The target is an ATPase AAA-type core domain-containing protein from Gammaproteobacteria.

Target sequence: MKEAIQAIQQAINCLTKDVTGWRDLEYSSSHNQQLVMNHPQHGKIPLAQLSDGLRNAVAMVADIAFRCVKLNPHLRDEAALKTQGIVLIDEVDMFLHPAWQQQIIQSLRSAFPLIQFIVTTHSPQVISTVKRESVRLLEQDEKGNGLASIPPGRPTASQVMMYCTA

Starting minibinder: GIIEWLIFYGAKKRKRKGVIIVPPIDLDKFSEEEKEKNRRIGKEALKEFIKRIFSPDKVKIEEV

Computed backbone of the complex, before any changes:
């Protein structure tokens, strides 16, 4: 059990520690049986009192890490690092501060190095952080078909902006 | 082994183009055979993603 909590905590720290200073999610009885996060300047604060952007990011990573632990309990505190799989995230940039949008893909890769993330986004900042080969255009045609297409050539900044704003 | 699962963080369903799928991290830690397996599984996962987002009759994925 303690190793499972450590795996979840470590994955969250990969996301939050360097960008925000918040770290070490823990359950605290002294805070009315609430989850708290730690900050070197702000101390321990219940997760519910932190910004929506931080709570959403923590919840997402904690959910993924918990699933890693549940599926592979034998990996103990290494569950997030060694679980293989595929995770789908719709609008990964939703509710994130813009500065985090440039870090979210890298943070997920660091927390879950053996998981393939397939995400949607409307953010050029997120798109700029991945290899061109990783980008697909997602749309629904007038017939109702769901299409995932390869961008023609290397997408220019103008092409990316057009698809993200349409 | 590969563990398939889906986490769908619900955005509002919208009919619009320009929603970008960002495929997974380059998996340099995998062999070329594992990379090919992951690409095939990723394609199937992408189909499932499109089905959940649009609920279409058909899904078309352009090959490289």
């Amino acid at each position: 059990m303690k190793e499972a909590i450590q795996a979840i905590q470590q994955a969250i720290n990969c996301l939050t520690k360097d960008v925000t200073g918040w770290r070490d999610l823990e359950y605290s009885s002294s805070h009315n049986q609430q989850l708290v996060m730690n900050h070197p300047q702000h101390g321990k604060i219940p997760l519910a009192q932190l910004s929506d952007g931080l709570r959403n990011a923590v919840a997402m990573v904690a959910d993924i890490a918990f699933r890693c632990v549940k599926l592979n309990p034998h990996l103990r505190d290494e569950a997030a690092l060694k679980t293989q799989g595929i995770v789908l995230i719709d609008e990964v940039d939703m509710f994130l501060h813009p500065a985090w949008q440039q870090q979210i893909i890298q943070s997920l890769r660091s927390a879950f190095p053996l998981i393939q993330f397939i995400v949607t986004t409307h953010s050029p900042q997120v798109i700029s952080t991945v290899k061109r080969e990783s980008v697909r255009l997602l749309e629904q045609d007038e017939k109702g078909n769901g299409l995932a297409s390869i961008p023609p050539g290397r997408p220019t900044a103008s092409q990316v902006m057009m698809y993200c704003t349409a | 082994g590969i563990i398939e699962w889906l986490i769908f963080y619900g955005a509002k369903k919208r009919k619009r183009k320009g929603v970008i799928i960002v495929p997974p991290i380059d998996l340099d830690k995998f062999s070329e055979e594992e990379k090919e397996k992951n690409r095939r599984i990723g394609k199937e996962a992408l189909k499932e993603f499109i089905k959940r987002i649009f609920s279409p009759d058909k899904v078309k994925i352009e090959e490289v």

Every structure and every change in binding we discuss is a computed prediction, not a measurement.

## Variant 1: positions 25 and 29

With I to D at position 25 and K to M at position 29, the binder appears to match the starting design in predicted binding. Both mutations sit in a loop. Position 25 makes no lasting contact with the target in either form, while methionine rests against target L114 just as lysine does, so the charge seems dispensable there. The starting design remains our incumbent, the best so far and the basis for the next variant.

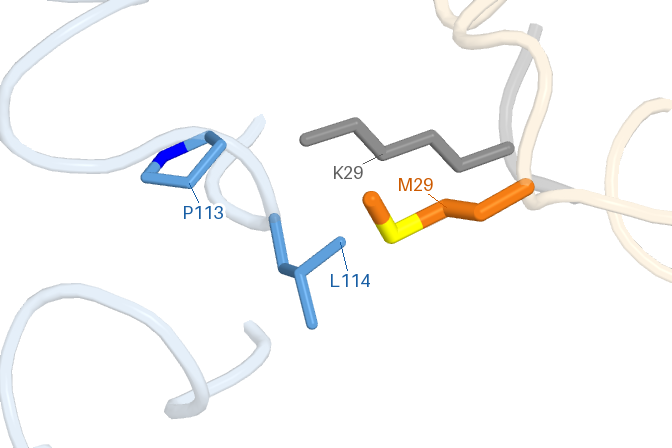
K to M at binder position 29, with the old side chain in gray, the new one in orange, and target P113 and L114 in blue. The close-ups each come from a single predicted structure, whose polar contacts are dashed; the text goes by what most predictions agree on, which may be fewer bonds.

## Variant 2: position 38

The variant with N to S at position 38 should, by prediction, bind about as well as the incumbent. This helix residue only grazes target Q116, whichever polar side chain it carries. A few contacts come and go elsewhere to no net effect, and we keep the asparagine.

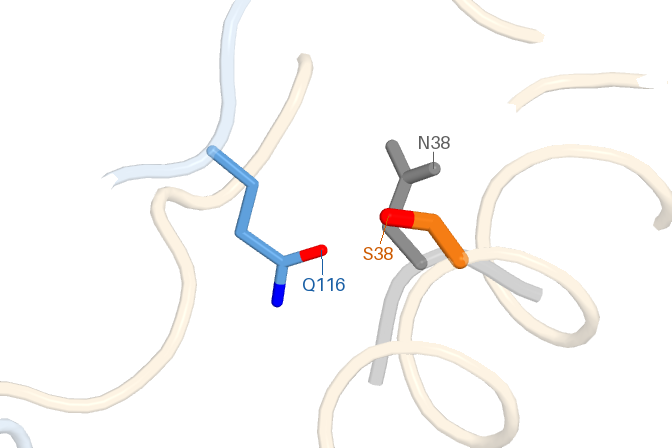
N to S at binder position 38, beside target Q116.

## Variant 3: positions 3, 5, 19 and 50

Now take I to D at position 3, W to Y at 5, V to K at 19 and I to L at 50. The prediction flags a possible loss of affinity. In the incumbent, loop residue I3 and first-strand W5 both touch target L71, second-strand V19 skims target T121 and its surroundings, and helix residue I50 meets target L138 and A148.

The variant cannot be placed reliably, so we have no new contacts to read. Putting charges at two hydrophobic positions is a plausible cause, but we cannot single out any mutation. None is kept.

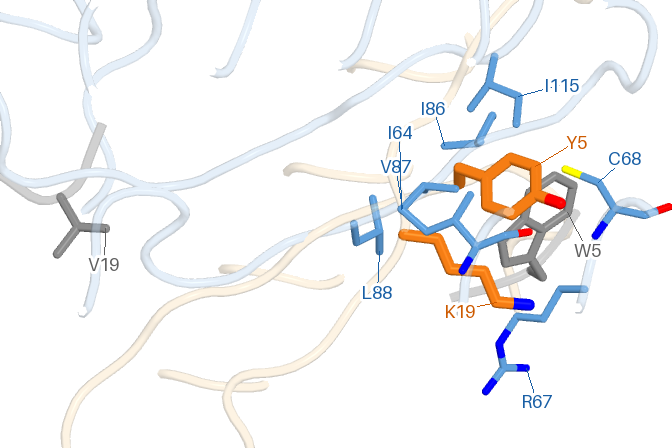
V to K at position 19 and W to Y at 5, overlaid on the incumbent's placement, with target residues including R67, I86, V87 and L88.

## Variant 4: positions 57 and 59

With D to A at position 57 and V to Y at position 59, predicted affinity is maintained. The loop aspartate brushes target G144, and the valine, in the third strand, brushes target G146. Neither replacement holds a contact, but there seems to be little to lose. Binder R14 gains a salt bridge to target D90, with no overall benefit, and the incumbent stays.

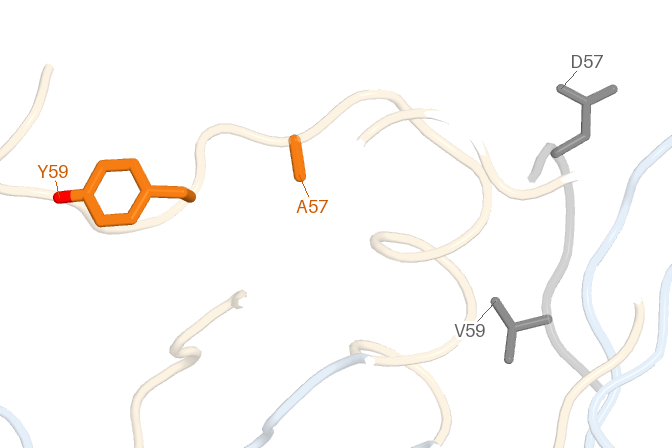
D to A at position 57 and V to Y at 59, with the old binder overlaid on the new placement and no target residue near enough to show.

## Variant 5: positions 7 and 29

After I to M at position 7 and K to G at position 29, the modelled interface is plausibly as stable as before. In the first strand, isoleucine lies against target I64, R67 and V87. Methionine keeps I64, reaches D63 and forms a backbone hydrogen bond with L88. The loop glycine gives up the contact with target L114. These changes may each be minor or may cancel, and we carry neither forward.

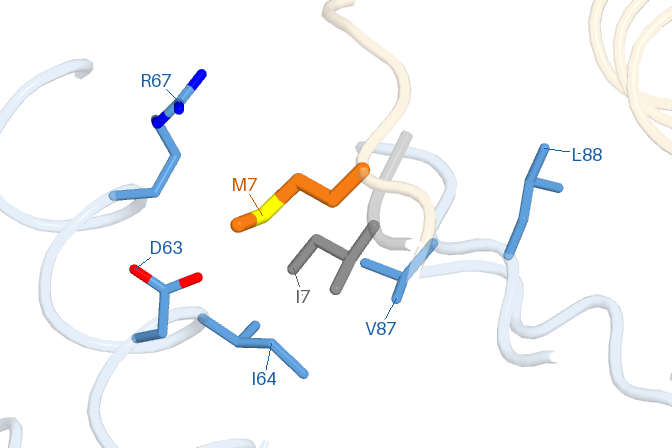
I to M at binder position 7, among target D63, I64, R67, V87 and L88.

## Variant 6: position 6

Swapped into the incumbent, L to I at position 6 greatly boosts predicted binding. Leucine, in the first strand, leans on target L88. Isoleucine instead touches target R67 and makes backbone hydrogen bonds with I86 and L88. The binder shifts, its I3 gains a backbone bond to target I86, and its W5 and I7 now meet target L88.

Why should an isomer matter so much? Isoleucine branches close to the backbone and favors an extended chain, so it may help this strand pair with the target's strand. This variant becomes the incumbent.

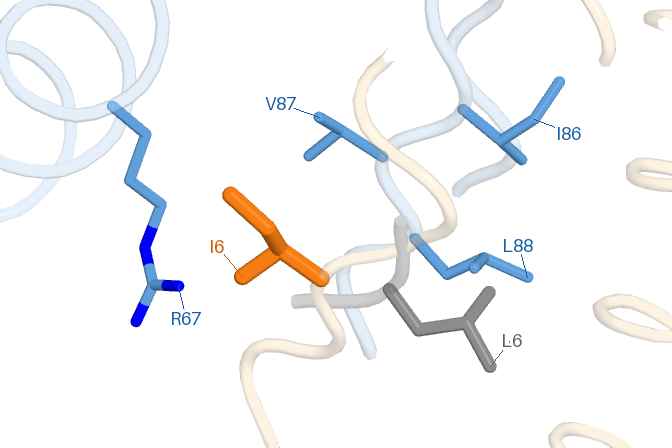
L to I at binder position 6, with target R67, I86, V87 and L88.

## Variant 7: positions 5, 19, 20 and 23

With W to F at position 5, V to I at 19, I to L at 20 and P to L at 23, the binder is predicted to outbind the incumbent. It shifts again. Where tryptophan lies on target I86 and L88, the smaller phenylalanine settles among residues including C68, L71, V87 and I115, and its backbone bonds to I86.

In the second strand, positions 19 and 20 keep their backbone bonds to target T121 and R136. Binder I19 trades target V135 for Y163, and binder L20 trades target L138 for I118 and R136. In the following loop, leucine 23 reaches target V130 and adds a backbone bond with F117, perhaps because it has the amide hydrogen that proline lacks. We cannot divide the credit, and all four mutations go forward.

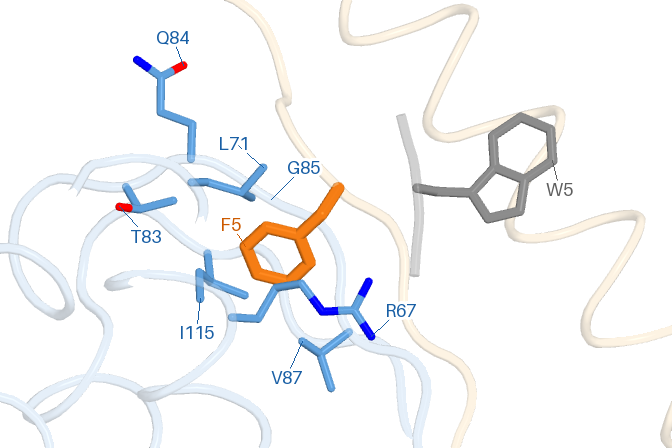
W to F at position 5, with the old binder overlaid on the new placement, near target R67, L71, V87 and I115.

## Variant 8: position 38

The variant with N to W at position 38 is expected to bind less tightly than the incumbent. Asparagine now only skims target Q84 from the helix. Tryptophan presses against it, while binder F5 loses its own contact with that residue. The bulky ring may be disturbing the first strand's fit, despite contacts gained elsewhere. We keep the asparagine.

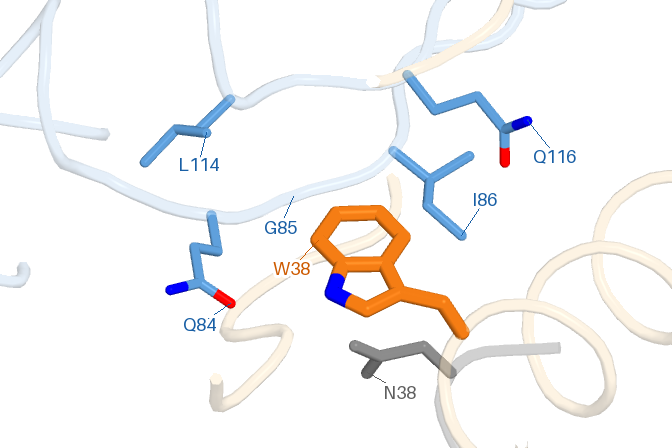
N to W at binder position 38, near target Q84, G85, I86, L114 and Q116.

## Variant 9: position 15

For K to R at position 15, the prediction is that affinity may well be unchanged. The loop lysine touches target A166, whereas arginine forms salt bridges with target D90 and E91 and a hydrogen bond to T120. That sounds attractive, but charged groups must shed water to pair, and this cost may offset the gain. The incumbent stands.

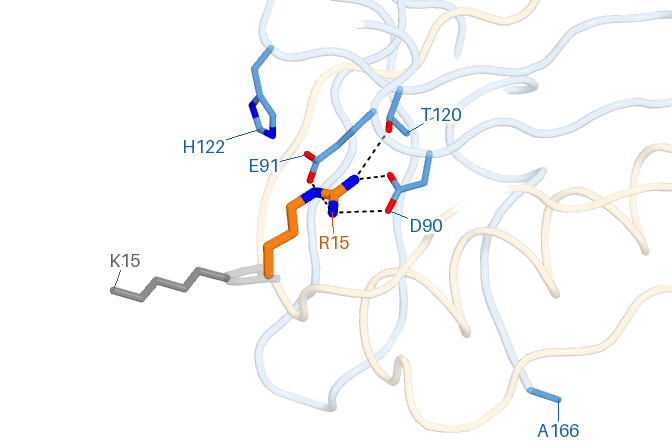
K to R at binder position 15, with target D90, E91, T120, H122 and A166.

## Variant 10: position 10

With G to H at position 10, computed affinity holds steady. Glycine and histidine both make only glancing contact with target D90. This loop apparently has room for a side chain but offers it little to do, so we stay with glycine.

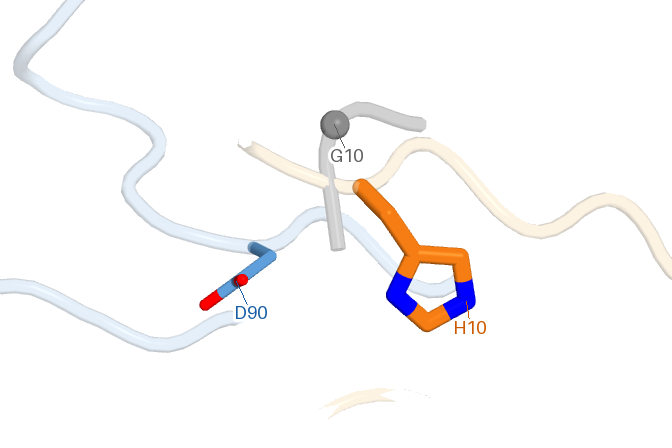
G to H at binder position 10, beside target D90.

## Variant 11: position 18

After G to I at position 18, the modelled interface is plausibly less stable. This second-strand residue keeps its backbone bond with target L138, and the new side chain adds contact with T120 and L138. Elsewhere, binder I53 loses touch with target D90 while other contacts appear. The contacts alone don't explain the loss, though crowding in a space suited to glycine is one possibility. The mutation is dropped.

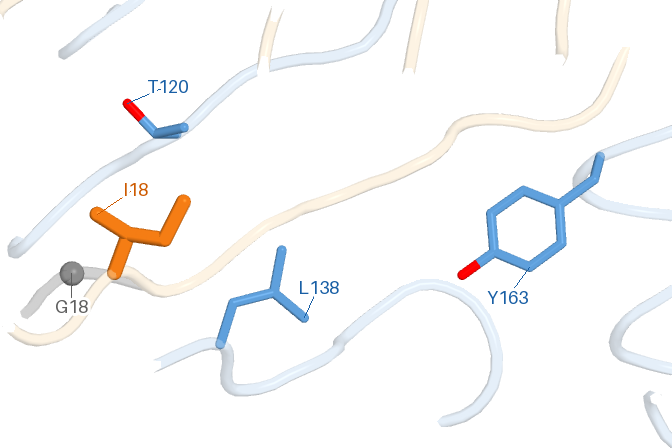
G to I at binder position 18, with target T120, L138 and Y163.

## Variant 12: position 21

Introduced into the incumbent, I to P at position 21 severely impairs predicted binding. Isoleucine does two jobs in the second strand: its backbone bonds to target V119, and its side chain nestles among V119, I127 and V130. With proline, no reliable bound arrangement emerges. Proline cannot donate a backbone hydrogen bond and fits poorly within a strand, so it probably disrupts both jobs. We keep the isoleucine.

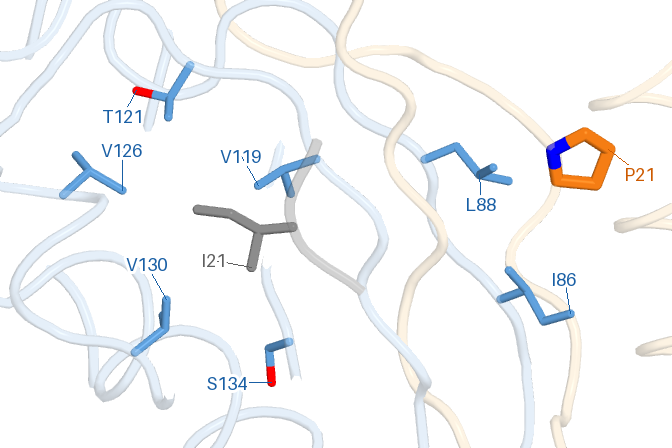
I to P at position 21, overlaid on the incumbent's placement, with target residues including V119, T121, V126 and V130.

## Variant 13: positions 3 and 54

With I to V at position 3 and F to L at position 54, the binder appears, by prediction, to outbind the incumbent. The loop valine keeps isoleucine's contacts with target G85 and I86. At the helix end, leucine retains target L138 and Q140 but lets go of E139.

The gains lie elsewhere: binder I6 meets target I86, and binder A45 meets target I86 and L88. Smaller side chains may let the helix and strand seat more closely, though we can't say which mutation matters. Both go forward.

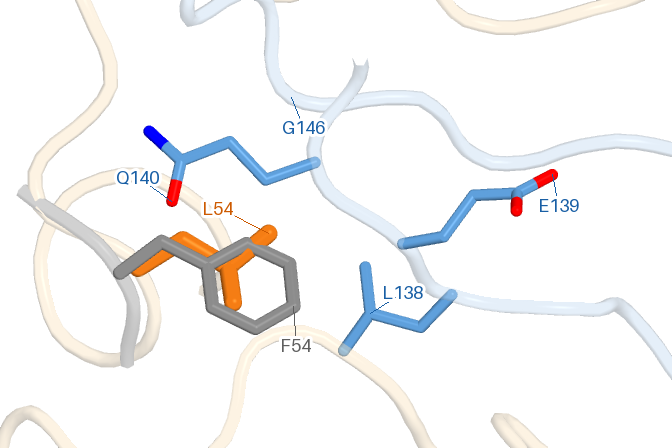
F to L at binder position 54, with target L138, E139, Q140 and G146.

## Variant 14: positions 12 and 56

The variant with K to F at position 12 and P to A at position 56 should have tighter predicted binding than the incumbent. Both are loop mutations. Where lysine hardly reaches target D90, phenylalanine lies against it and adds a hydrogen bond through the backbone. Alanine, meanwhile, loosens proline's hold on target N145 and G146.

Among other exchanges, binder R14 gains a hydrogen bond to target Q140, and binder F49 gains contact with target V119. Either loop could be driving the adjustment, and the pair joins the incumbent.

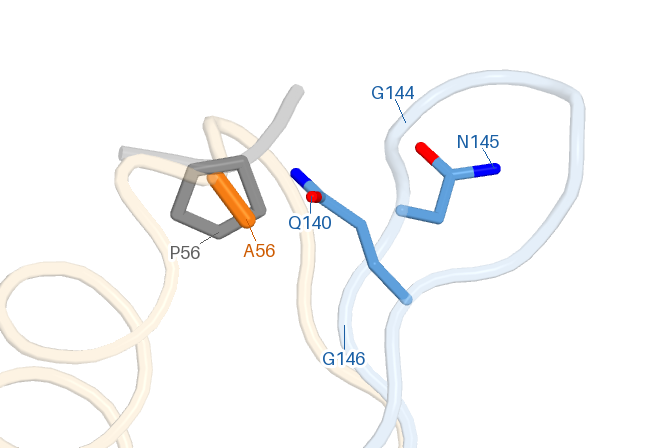
P to A at binder position 56, near target Q140, G144, N145 and G146.

## Variant 15: positions 49 and 63

For F to I at position 49 with E to N at position 63, the prediction flags a possible large loss of affinity. From the helix, phenylalanine spans two target strands, covering L88 to D90 and I118 to T120. Isoleucine reaches only L88, and contacts at the binder's N-terminus rearrange as well.

Position 63, in the tail, stays at the fringe near target I150 either way. Losing the ring is therefore the likelier cause, although it isn't tested alone. We keep neither mutation.

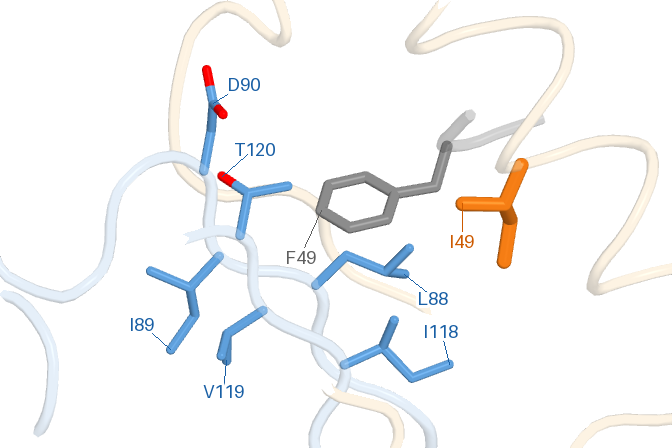
F to I at binder position 49, with target L88, I89, D90, I118, V119 and T120.

## Variant 16: position 17

With K to V at position 17, predicted affinity is maintained. At the start of the second strand, both side chains touch target Y163, and valine also reaches A166. Neither the charge nor the added contact seems to count for much, so the incumbent is unchanged.

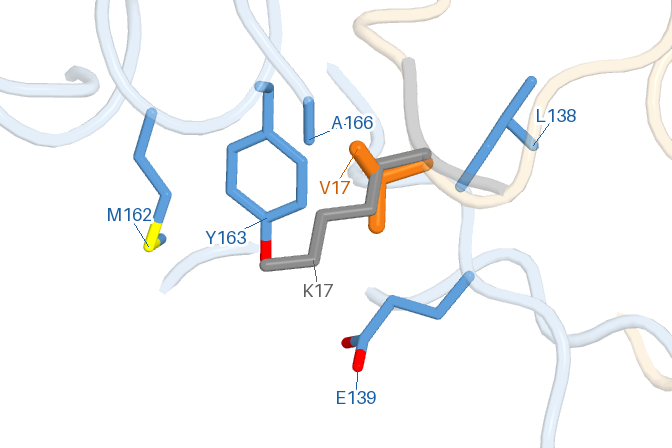
K to V at binder position 17, near target L138, E139, M162, Y163 and A166.

## Variant 17: positions 19 and 20

After I to M at position 19 and L to Q at position 20, the modelled interface is plausibly far less stable. In the incumbent's second strand, I19 bonds to the backbone of target T121 and touches I127, Y163 and C164. Binder L20 bonds to the backbone of target R136 and touches L138.

In the variant, the binder shifts. Methionine turns toward target E91, T120 and H122, while glutamine takes over the T121 bond and meets V160 and M161. The strand seems to have slipped from its pairing, perhaps because a flexible side chain and a polar one anchor it poorly. Both mutations are dropped.

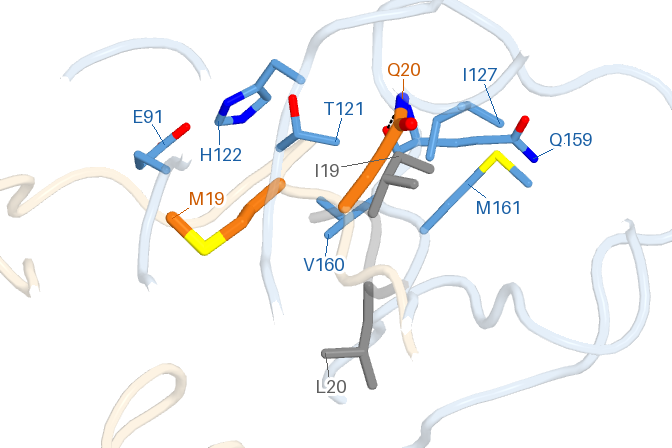
I to M at position 19 and L to Q at 20, with target residues including E91, T121, H122, I127, V160 and M161.

## What the predictions favor

Our best design is variant 14, which also carries the mutations of variants 6, 7 and 13. Its interface is confidently modelled, and its predicted binding is far better than the starting design's.

Final sequence: GIVEFIIFYGAFKRKRKGILIVLPIDLDKFSEEEKEKNRRIGKEALKEFIKRILSADKVKIEEV

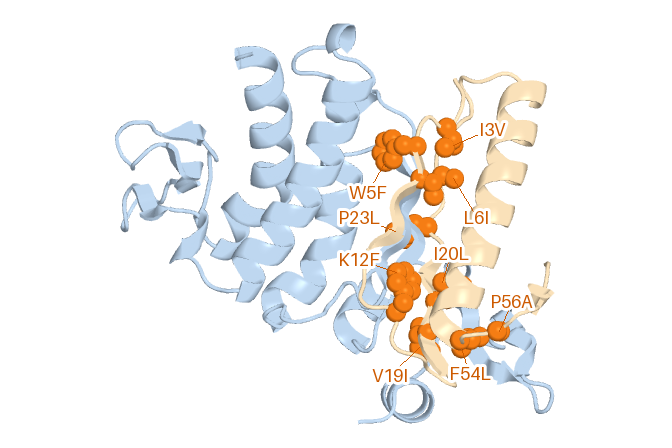
The whole final complex, with the target in pale blue, the binder in pale orange, and side chains that differ from the start as orange spheres.

So what does this target want? The predictions favor a binder that pairs backbone to backbone with its strands. Binder positions 5 to 9 run along target I86 to D90. Positions 18 to 22 bond to target V119 and T121 on one side, and S134, R136 and L138 on the other. Positions 58 to 62 follow target G146 to A148.

On that framework, they favor well-fitted hydrophobic side chains. The cleanest evidence is for isoleucine at binder positions 6 and 21, and the phenylalanine at 49 probably anchors the helix. Phenylalanine at 5, isoleucine at 19 and leucine at 20 and 23 are supported as a group. Valine at 3 with leucine at 54, and phenylalanine at 12 with alanine at 56, are supported as pairs.

They argue against proline at 21 and against bulk at 18 or 38, where glycine and a small polar residue respectively suffice. Less directly, they discourage shrinking 49 or putting charged or polar side chains at 19 and 20. The substitutions tried at 10, 15 and 17 make little difference, even when they add salt bridges. Above all, the predictions favor intact strand pairing, with hydrophobic side chains sized to the space around it.